Scientist: A leucine in a target loop sits between two helices of our 86-residue minibinder. The target is a cystatin domain-containing protein from Hexamita inflata.

Target sequence: MLFLLYSTQMVGGFTERSLDSIDPKIMSLVSDYMLNTVKQKDFKITSVQSQVVAGINFKFTVEFGGKRAILVVFRSLSQQIEVSSYTELNDEM

Starting binder: SISEKERKILKALLEAVENLSEKFEKGEDPFSPSTKDFLEDTVLEVLKAFGLRAEELKEAYKNKDAKRVIEVFNEIKEDIRKLIAQ

Here is the predicted structure of the unmutated complex.
């Protein structure tokens, strides 16, 4: 309880981030994944949110070819960086 | 009291701070670009979420005061150990 009085950020909650605040290594991994795995050289990042876990989850919303997808990059407290999930969204609505 | 989820995060944080402390004590440069990026992007955000001396550590980095960085890391380790013991 005491330490919650001194914190401005909730553990486990998502916080909107500016793209300028994201480590270039993470941005490079996003671009590499989109090019090499999704096979999309041209894509747009429309938002990024961060979530404090045992490290940081970076939740990217990306758009390409009329599709949207969620790409989650995890940076661990052991300095590992990895794509933890990729999910294409059904945007037909 | 802290949740089991928070306890797991604090244990991971303690291990990270212990590993960084050990590297710095062995002479690794705490101000290298890769260390600074990891600290600013990940470690400081987790510290901030728990109210664990993030501003003190940030100030030590701003001043490039290696002895103060190690000192703050030692204080952070003690703080985490107390929280985990709850």
């Amino acid at each position: 309880m005491l330490f919650l009085l001194y914190s401005t950020q909730m553990v486990g909650g998502f916080t909107e981030r500016s793209l300028d605040s994201i480590d270039p290594k993470i941005m490079s991994l996003v671009s590499d994944y989109m090019l090499n795995t999704v096979k999309q050289k041209d894509f747009k990042i429309t938002s990024v949110q961060s979530q404090v876990v045992a490290g940081i989850n970076f939740k990217f919303t990306v758009e390409f070819g009329g599709k949207r997808a969620i790409l989650v990059v995890f940076r661990s407290l052991s300095q590992q960086i990895e794509v933890s999930s990729y999910t294409e969204l059904n945007d037909e609505m | 009291s802290i949740s089991e989820k928070e306890r797991k995060i604090l244990k991971a944080l303690l291990e990270a701070v212990e590993n960084l402390s050990e590297k710095f004590e062995k002479g690794e440069d705490p101000f290298s670009p890769s260390t600074k990026d990891f600290l600013e992007d990940t470690v400081l955000e987790v510290l901030k979420a728990f109210g664990l001396r993030a501003e003190e550590l940030k100030e030590a980095y701003k001043n490039k005061d290696a002895k103060r960085v190690i000192e703050v890391f030692n204080e952070i380790k003690e703080d985490i150990r107390k929280l985990i013991a709850q």

Colleague: That is target L77, which meets L13 and A16 of binder helix 1 and F38 and T42 of helix 2. Binder I9, E45, V46 and A49 cover the target's mostly nonpolar stretch from V52 to I56. All structures and binding effects here are computed, and would need confirming by experiment.

Scientist: What is the expected effect of F38Y with D41E?

Colleague: They are expected to diminish binding. In the parent sequence, F38 rests against target L77 and Q79, while D41 forms a salt bridge with target R75. Both mutations enlarge a side chain, but the variant has no reliable pose to explain the loss.

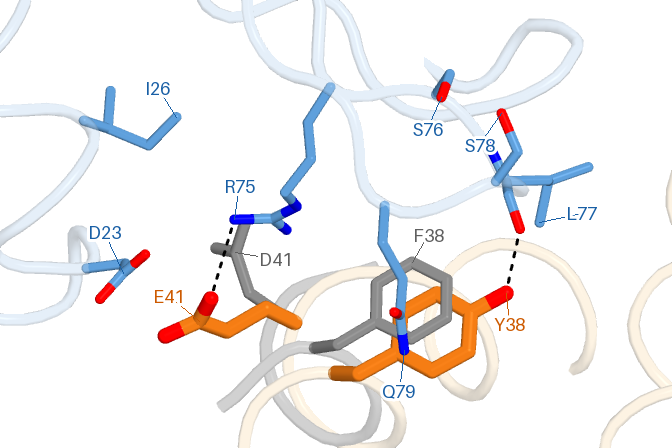
F38Y and D41E near target D23, R75, L77 and Q79, with old side chains gray, new ones orange and target residues blue. Each close-up shows one of several predicted models, with close polar atoms joined by dashes; some don't hold up in repeat predictions, and the text doesn't count them.

Scientist: Any binding penalty from A12L with V46M?

Colleague: Yes, a large predicted penalty. Binder A12 grazes target A54 and L77, and binder V46 sits against target V52 and G55. Longer side chains may crowd these spots, though the variant's placement is uncertain.

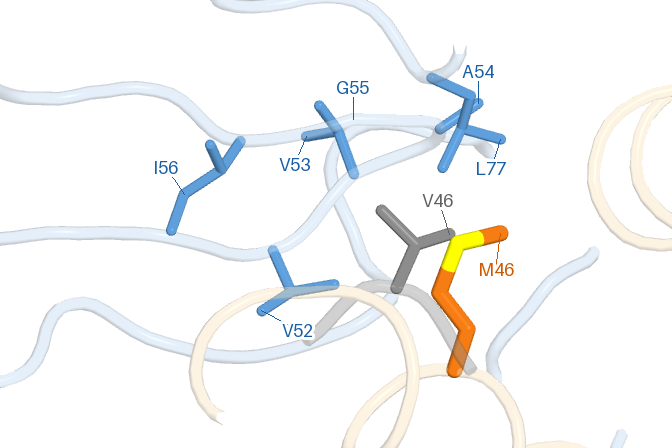
V46M near target V52, G55 and I56.

Scientist: True or false: S34D with T35M would cost some binding.

Colleague: False; predicted binding improves, and both helix 2 mutations enter the parent sequence. Where S34 only brushes target K25, D34 forms a salt bridge with it. M35 adds a light touch on target Q79. The charge pair is the likelier cause, but neither mutation is tested alone.

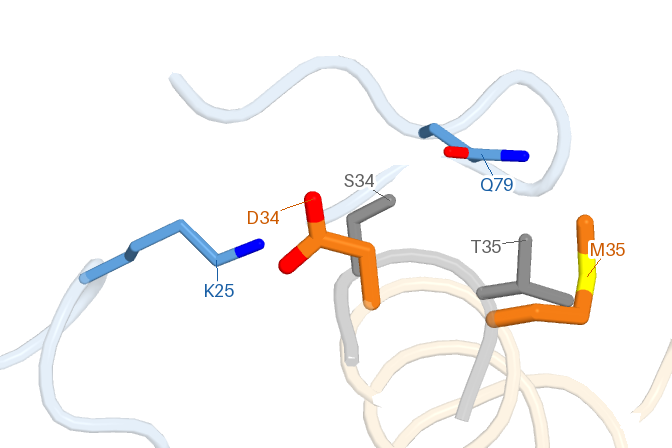
S34D and T35M with target K25 and Q79.

Scientist: Where does V43P with G51Y stand relative to the parent sequence?

Colleague: Far behind in predicted binding. Binder V43 skims target L77, and binder loop residue G51 has no lasting contact. No dependable pose emerges. Proline may disrupt helix 2, or the loop may need glycine's flexibility.

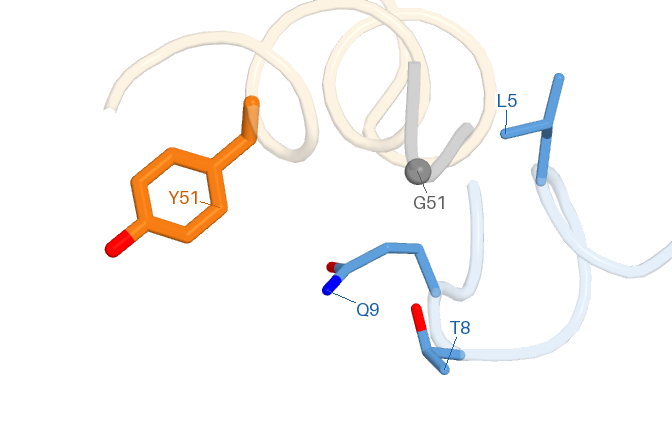
G51Y laid onto the earlier design's pose, near target L5, T8 and Q9.

Scientist: What should L83K with Q86D do to binding?

Colleague: Essentially no effect is expected, so the parent sequence stays. These positions, in helix 4 and at the binder's tail, make no steady target contact before or after.

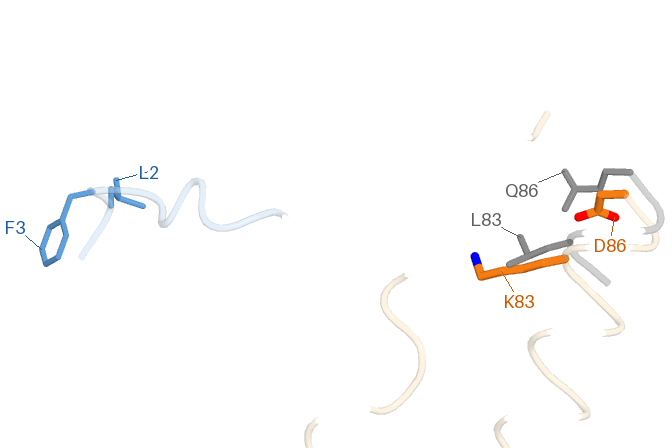
L83K and Q86D with target L2 and F3.

Scientist: Is there a penalty for D37Y with A66V?

Colleague: None; the prediction is a bonus, and both are kept. D37 in helix 2 puts a negative charge near target D23, whereas Y37 lies against target D23 and P24. Binder D41 also loses its like-charge encounter with D23. Trading repulsion for packing plausibly helps, although A66V, off the interface in helix 4, may contribute.

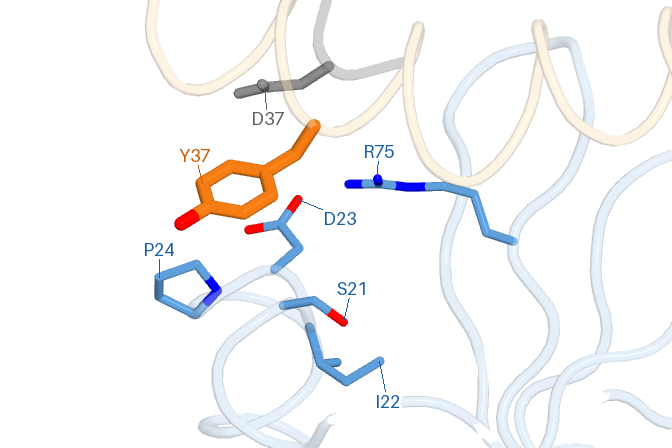
D37Y beside target D23 and P24.

Scientist: True or false: M35I with F38V would lose binding.

Colleague: True, much of the predicted binding is lost. Binder F38 spans target R75, L77 and Q79, but V38 reaches only Q79, and I35 loses methionine's touch on that residue. Valine is probably too short to replace the ring.

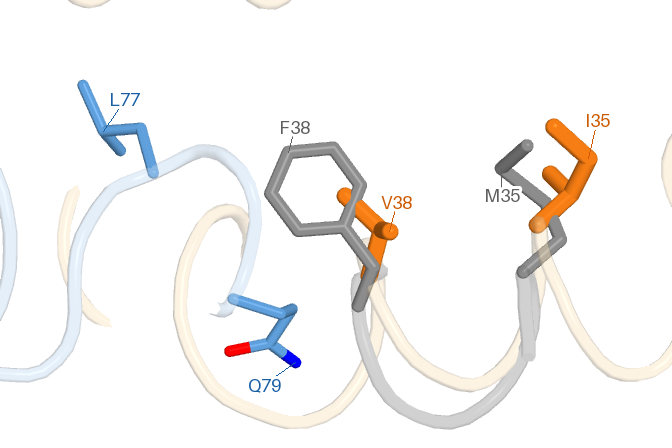
M35I and F38V near target L77 and Q79, with the old binder laid onto the new pose.

Scientist: How does K23Q with F38L compare with the parent sequence?

Colleague: It is modelled far behind. In helix 1, Q23 gives up a faint contact with target Q79. L38 meets target L77, S78 and Q79 but misses R75, while binder D41 leaves target F58 and again approaches D23's charge. Binder D34 gains a backbone hydrogen bond to target Q79, apparently too little to compensate.

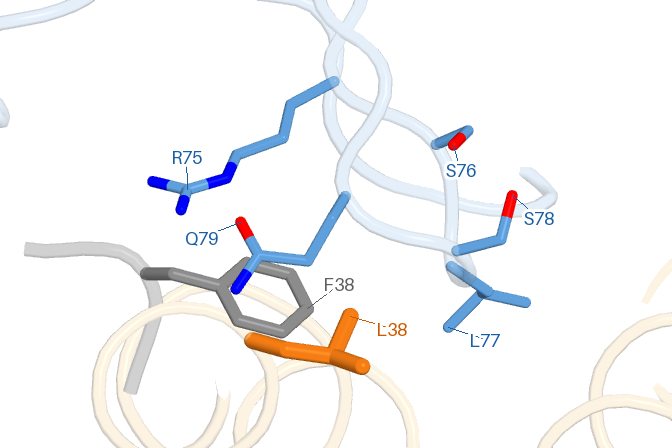
F38L beside target R75 through Q79.

Scientist: What effect is expected from I9E with E45R?

Colleague: Sharply diminished binding is expected. Binder I9 covers target V53 and A54, whereas E9 keeps only A54. R45 still lies on target I56 but brings positive charge near target R17. Binder V46 gains target L77, yet contacts with target F58 and V11 disappear. Both repulsion and poorer nonpolar packing could matter.

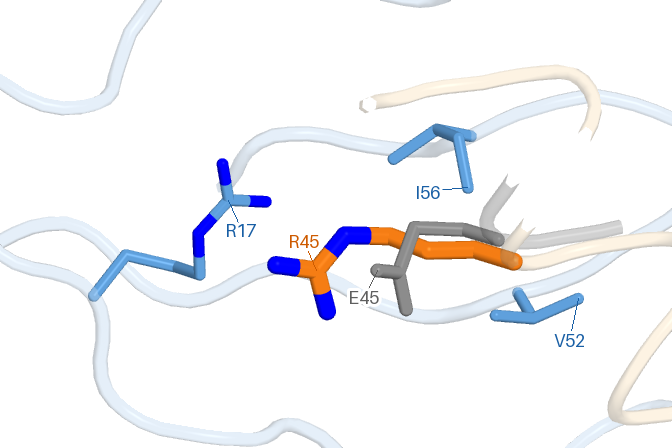
E45R with target R17, V52 and I56.

Scientist: Any penalty from I9W with A12E?

Colleague: Yes, a computed penalty. W9 retains isoleucine's contacts with target V53 and A54, and E12 only grazes target A54 and L77. Binder D41 again nears the charge of target D23, but otherwise the contacts explain little.

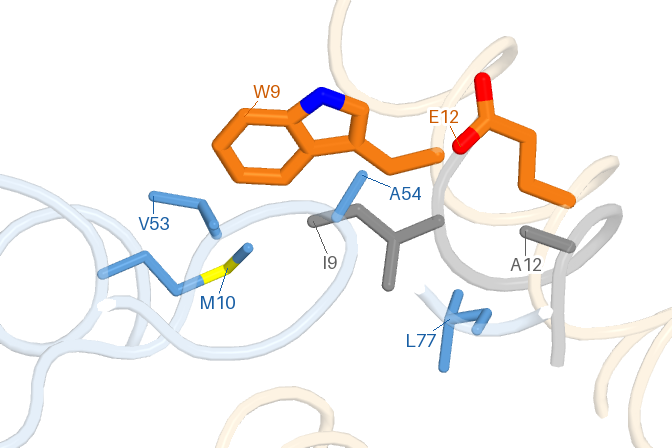
I9W and A12E near target V53, A54 and L77.

Scientist: True or false: A16M with F38N would cost binding.

Colleague: True, with a large predicted loss. M16 still meets target L77, but small, polar N38 holds none of the ring's contacts. The binder shifts, separating its L13 from target L77 and its Y37 from target D23, and breaking the salt bridge to target K25. This suggests F38 is an anchor, though methionine's bulk could also drive the shift.

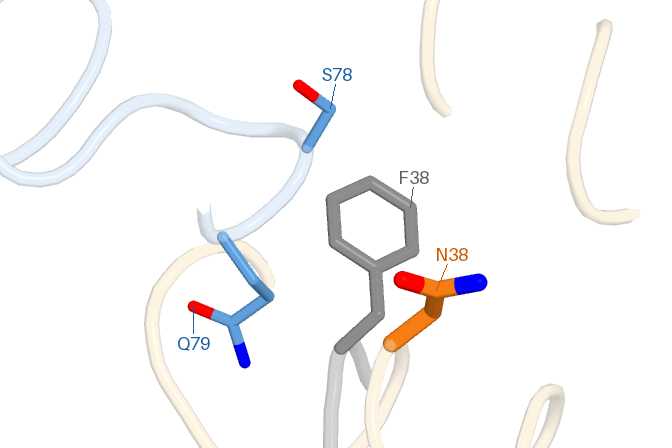
F38N near target S78 and Q79, with the old binder laid onto the new pose.

Scientist: Where does E6A with A16K stand?

Colleague: Far behind the parent sequence, by prediction. Binder position 6 has no stable contact either way. K16 stays on target L77 and adds a hydrogen bond to Q79, while binder D41 nears target D23. A long, charged side chain may suit that leucine less well than alanine does.

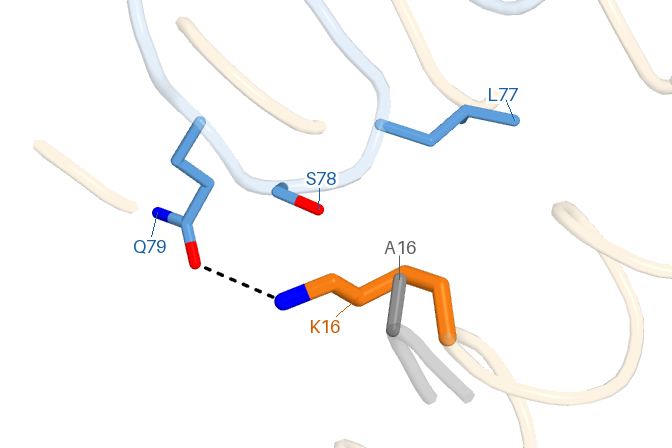
A16K with target L77, S78 and Q79.

Scientist: What is the expected effect of E6L with A12E?

Colleague: Binding is expected to stay about level, and neither is kept. L6 in helix 1 gains contact with target T8, and E12 brushes target A54 as well as L77. This points toward I9W as the cause of the loss in the earlier A12E trial, unless L6 masks a cost here.

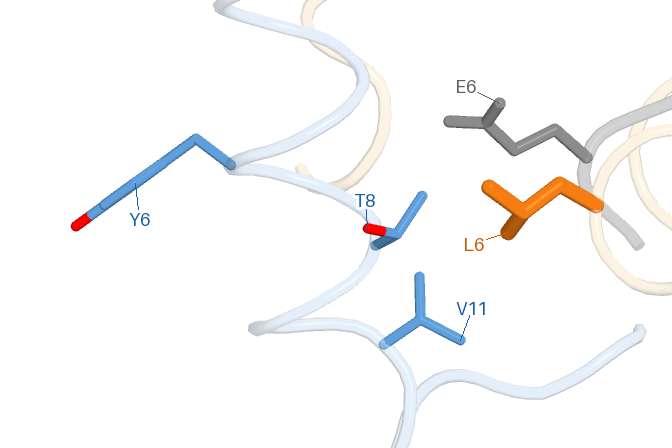
E6L near target Y6, T8 and V11.

Scientist: Does A16I with F38W carry a penalty?

Colleague: Yes, a heavy one is predicted. Both original residues press against target L77, so enlarging them together may overfill the space. Without a trustworthy pose, that remains an inference.

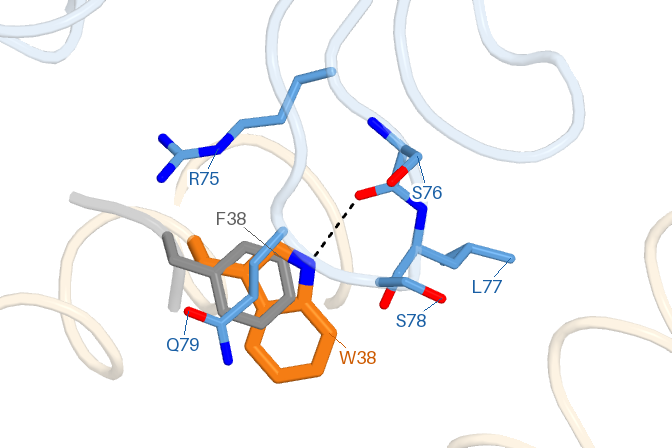
F38W near target R75, L77 and Q79.

Scientist: True or false: L44A with E75K would sacrifice binding.

Colleague: False; computed binding improves, and both join the parent sequence. Neither position, in helices 2 and 4 respectively, steadily touches the target before or after. Binder D34 adds packing against target K25, while binder D41 loses target F58. These contacts do not clearly explain the gain.

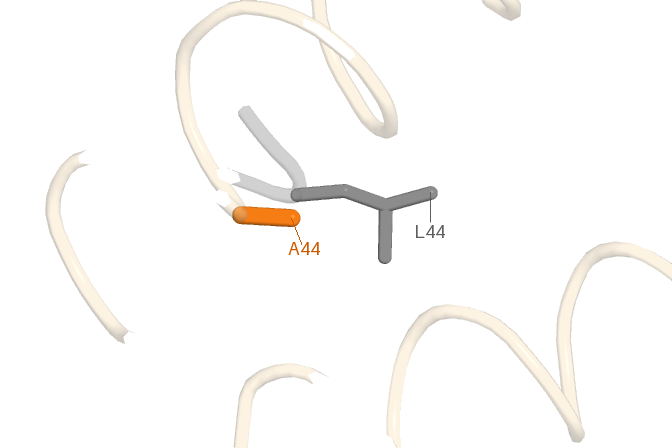
L44A, with no target residue close enough to be drawn.

Scientist: Where does S1D with A16F stand against the parent sequence?

Colleague: Far behind in modelled binding. S1, at the binder's tip, has no regular target partner, while A16 abuts target L77. The variant cannot be placed reliably, but a ring may be too bulky there.

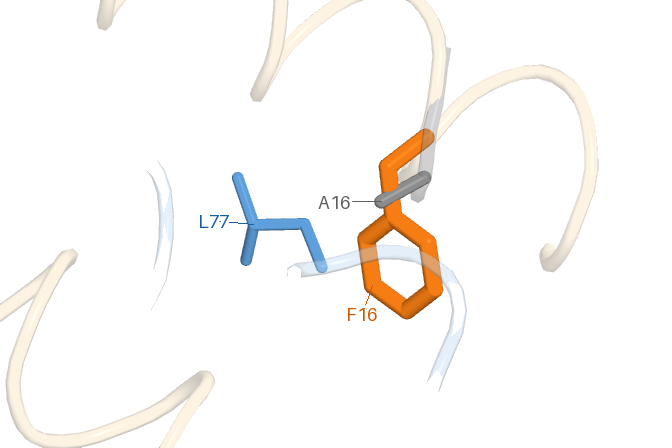
A16F beside target L77.

Scientist: Which design is best overall?

Colleague: The one carrying S34D, T35M, D37Y, L44A, A66V and E75K. It is predicted to bind far better than the start, with a confidently modelled interface.

Final binder: SISEKERKILKALLEAVENLSEKFEKGEDPFSPDMKYFLEDTVAEVLKAFGLRAEELKEAYKNKDVKRVIEVFNKIKEDIRKLIAQ

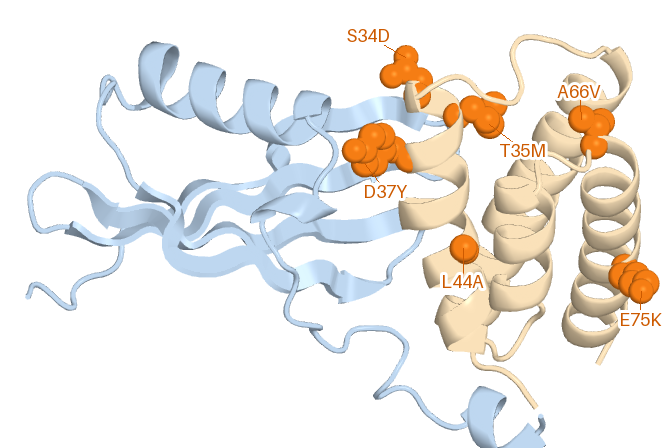
The final complex, with the target pale blue, the binder pale orange and side chains that differ from the start as orange spheres.

Scientist: What does this target want from a binder?

Colleague: The predictions favor a nonpolar collar around target L77, made of binder L13, a small A16 and phenylalanine at 38. Every trial changing 16 or 38 fares worse, though always with a second mutation present. Binder I9, T42, E45, V46 and A49 cover target V52 through I56, and binder F50 covers target V11, so hydrophobic surface suits this region.

At the rim, they favor matched charges: binder D34 pairs with target K25, binder D41 now pairs with target R17, and neutral Y37 on the binder lies over target D23 and P24. They argue against like charges facing target D23 or R17, charge or extra bulk at binder positions 9 and 16, and proline within helix 2.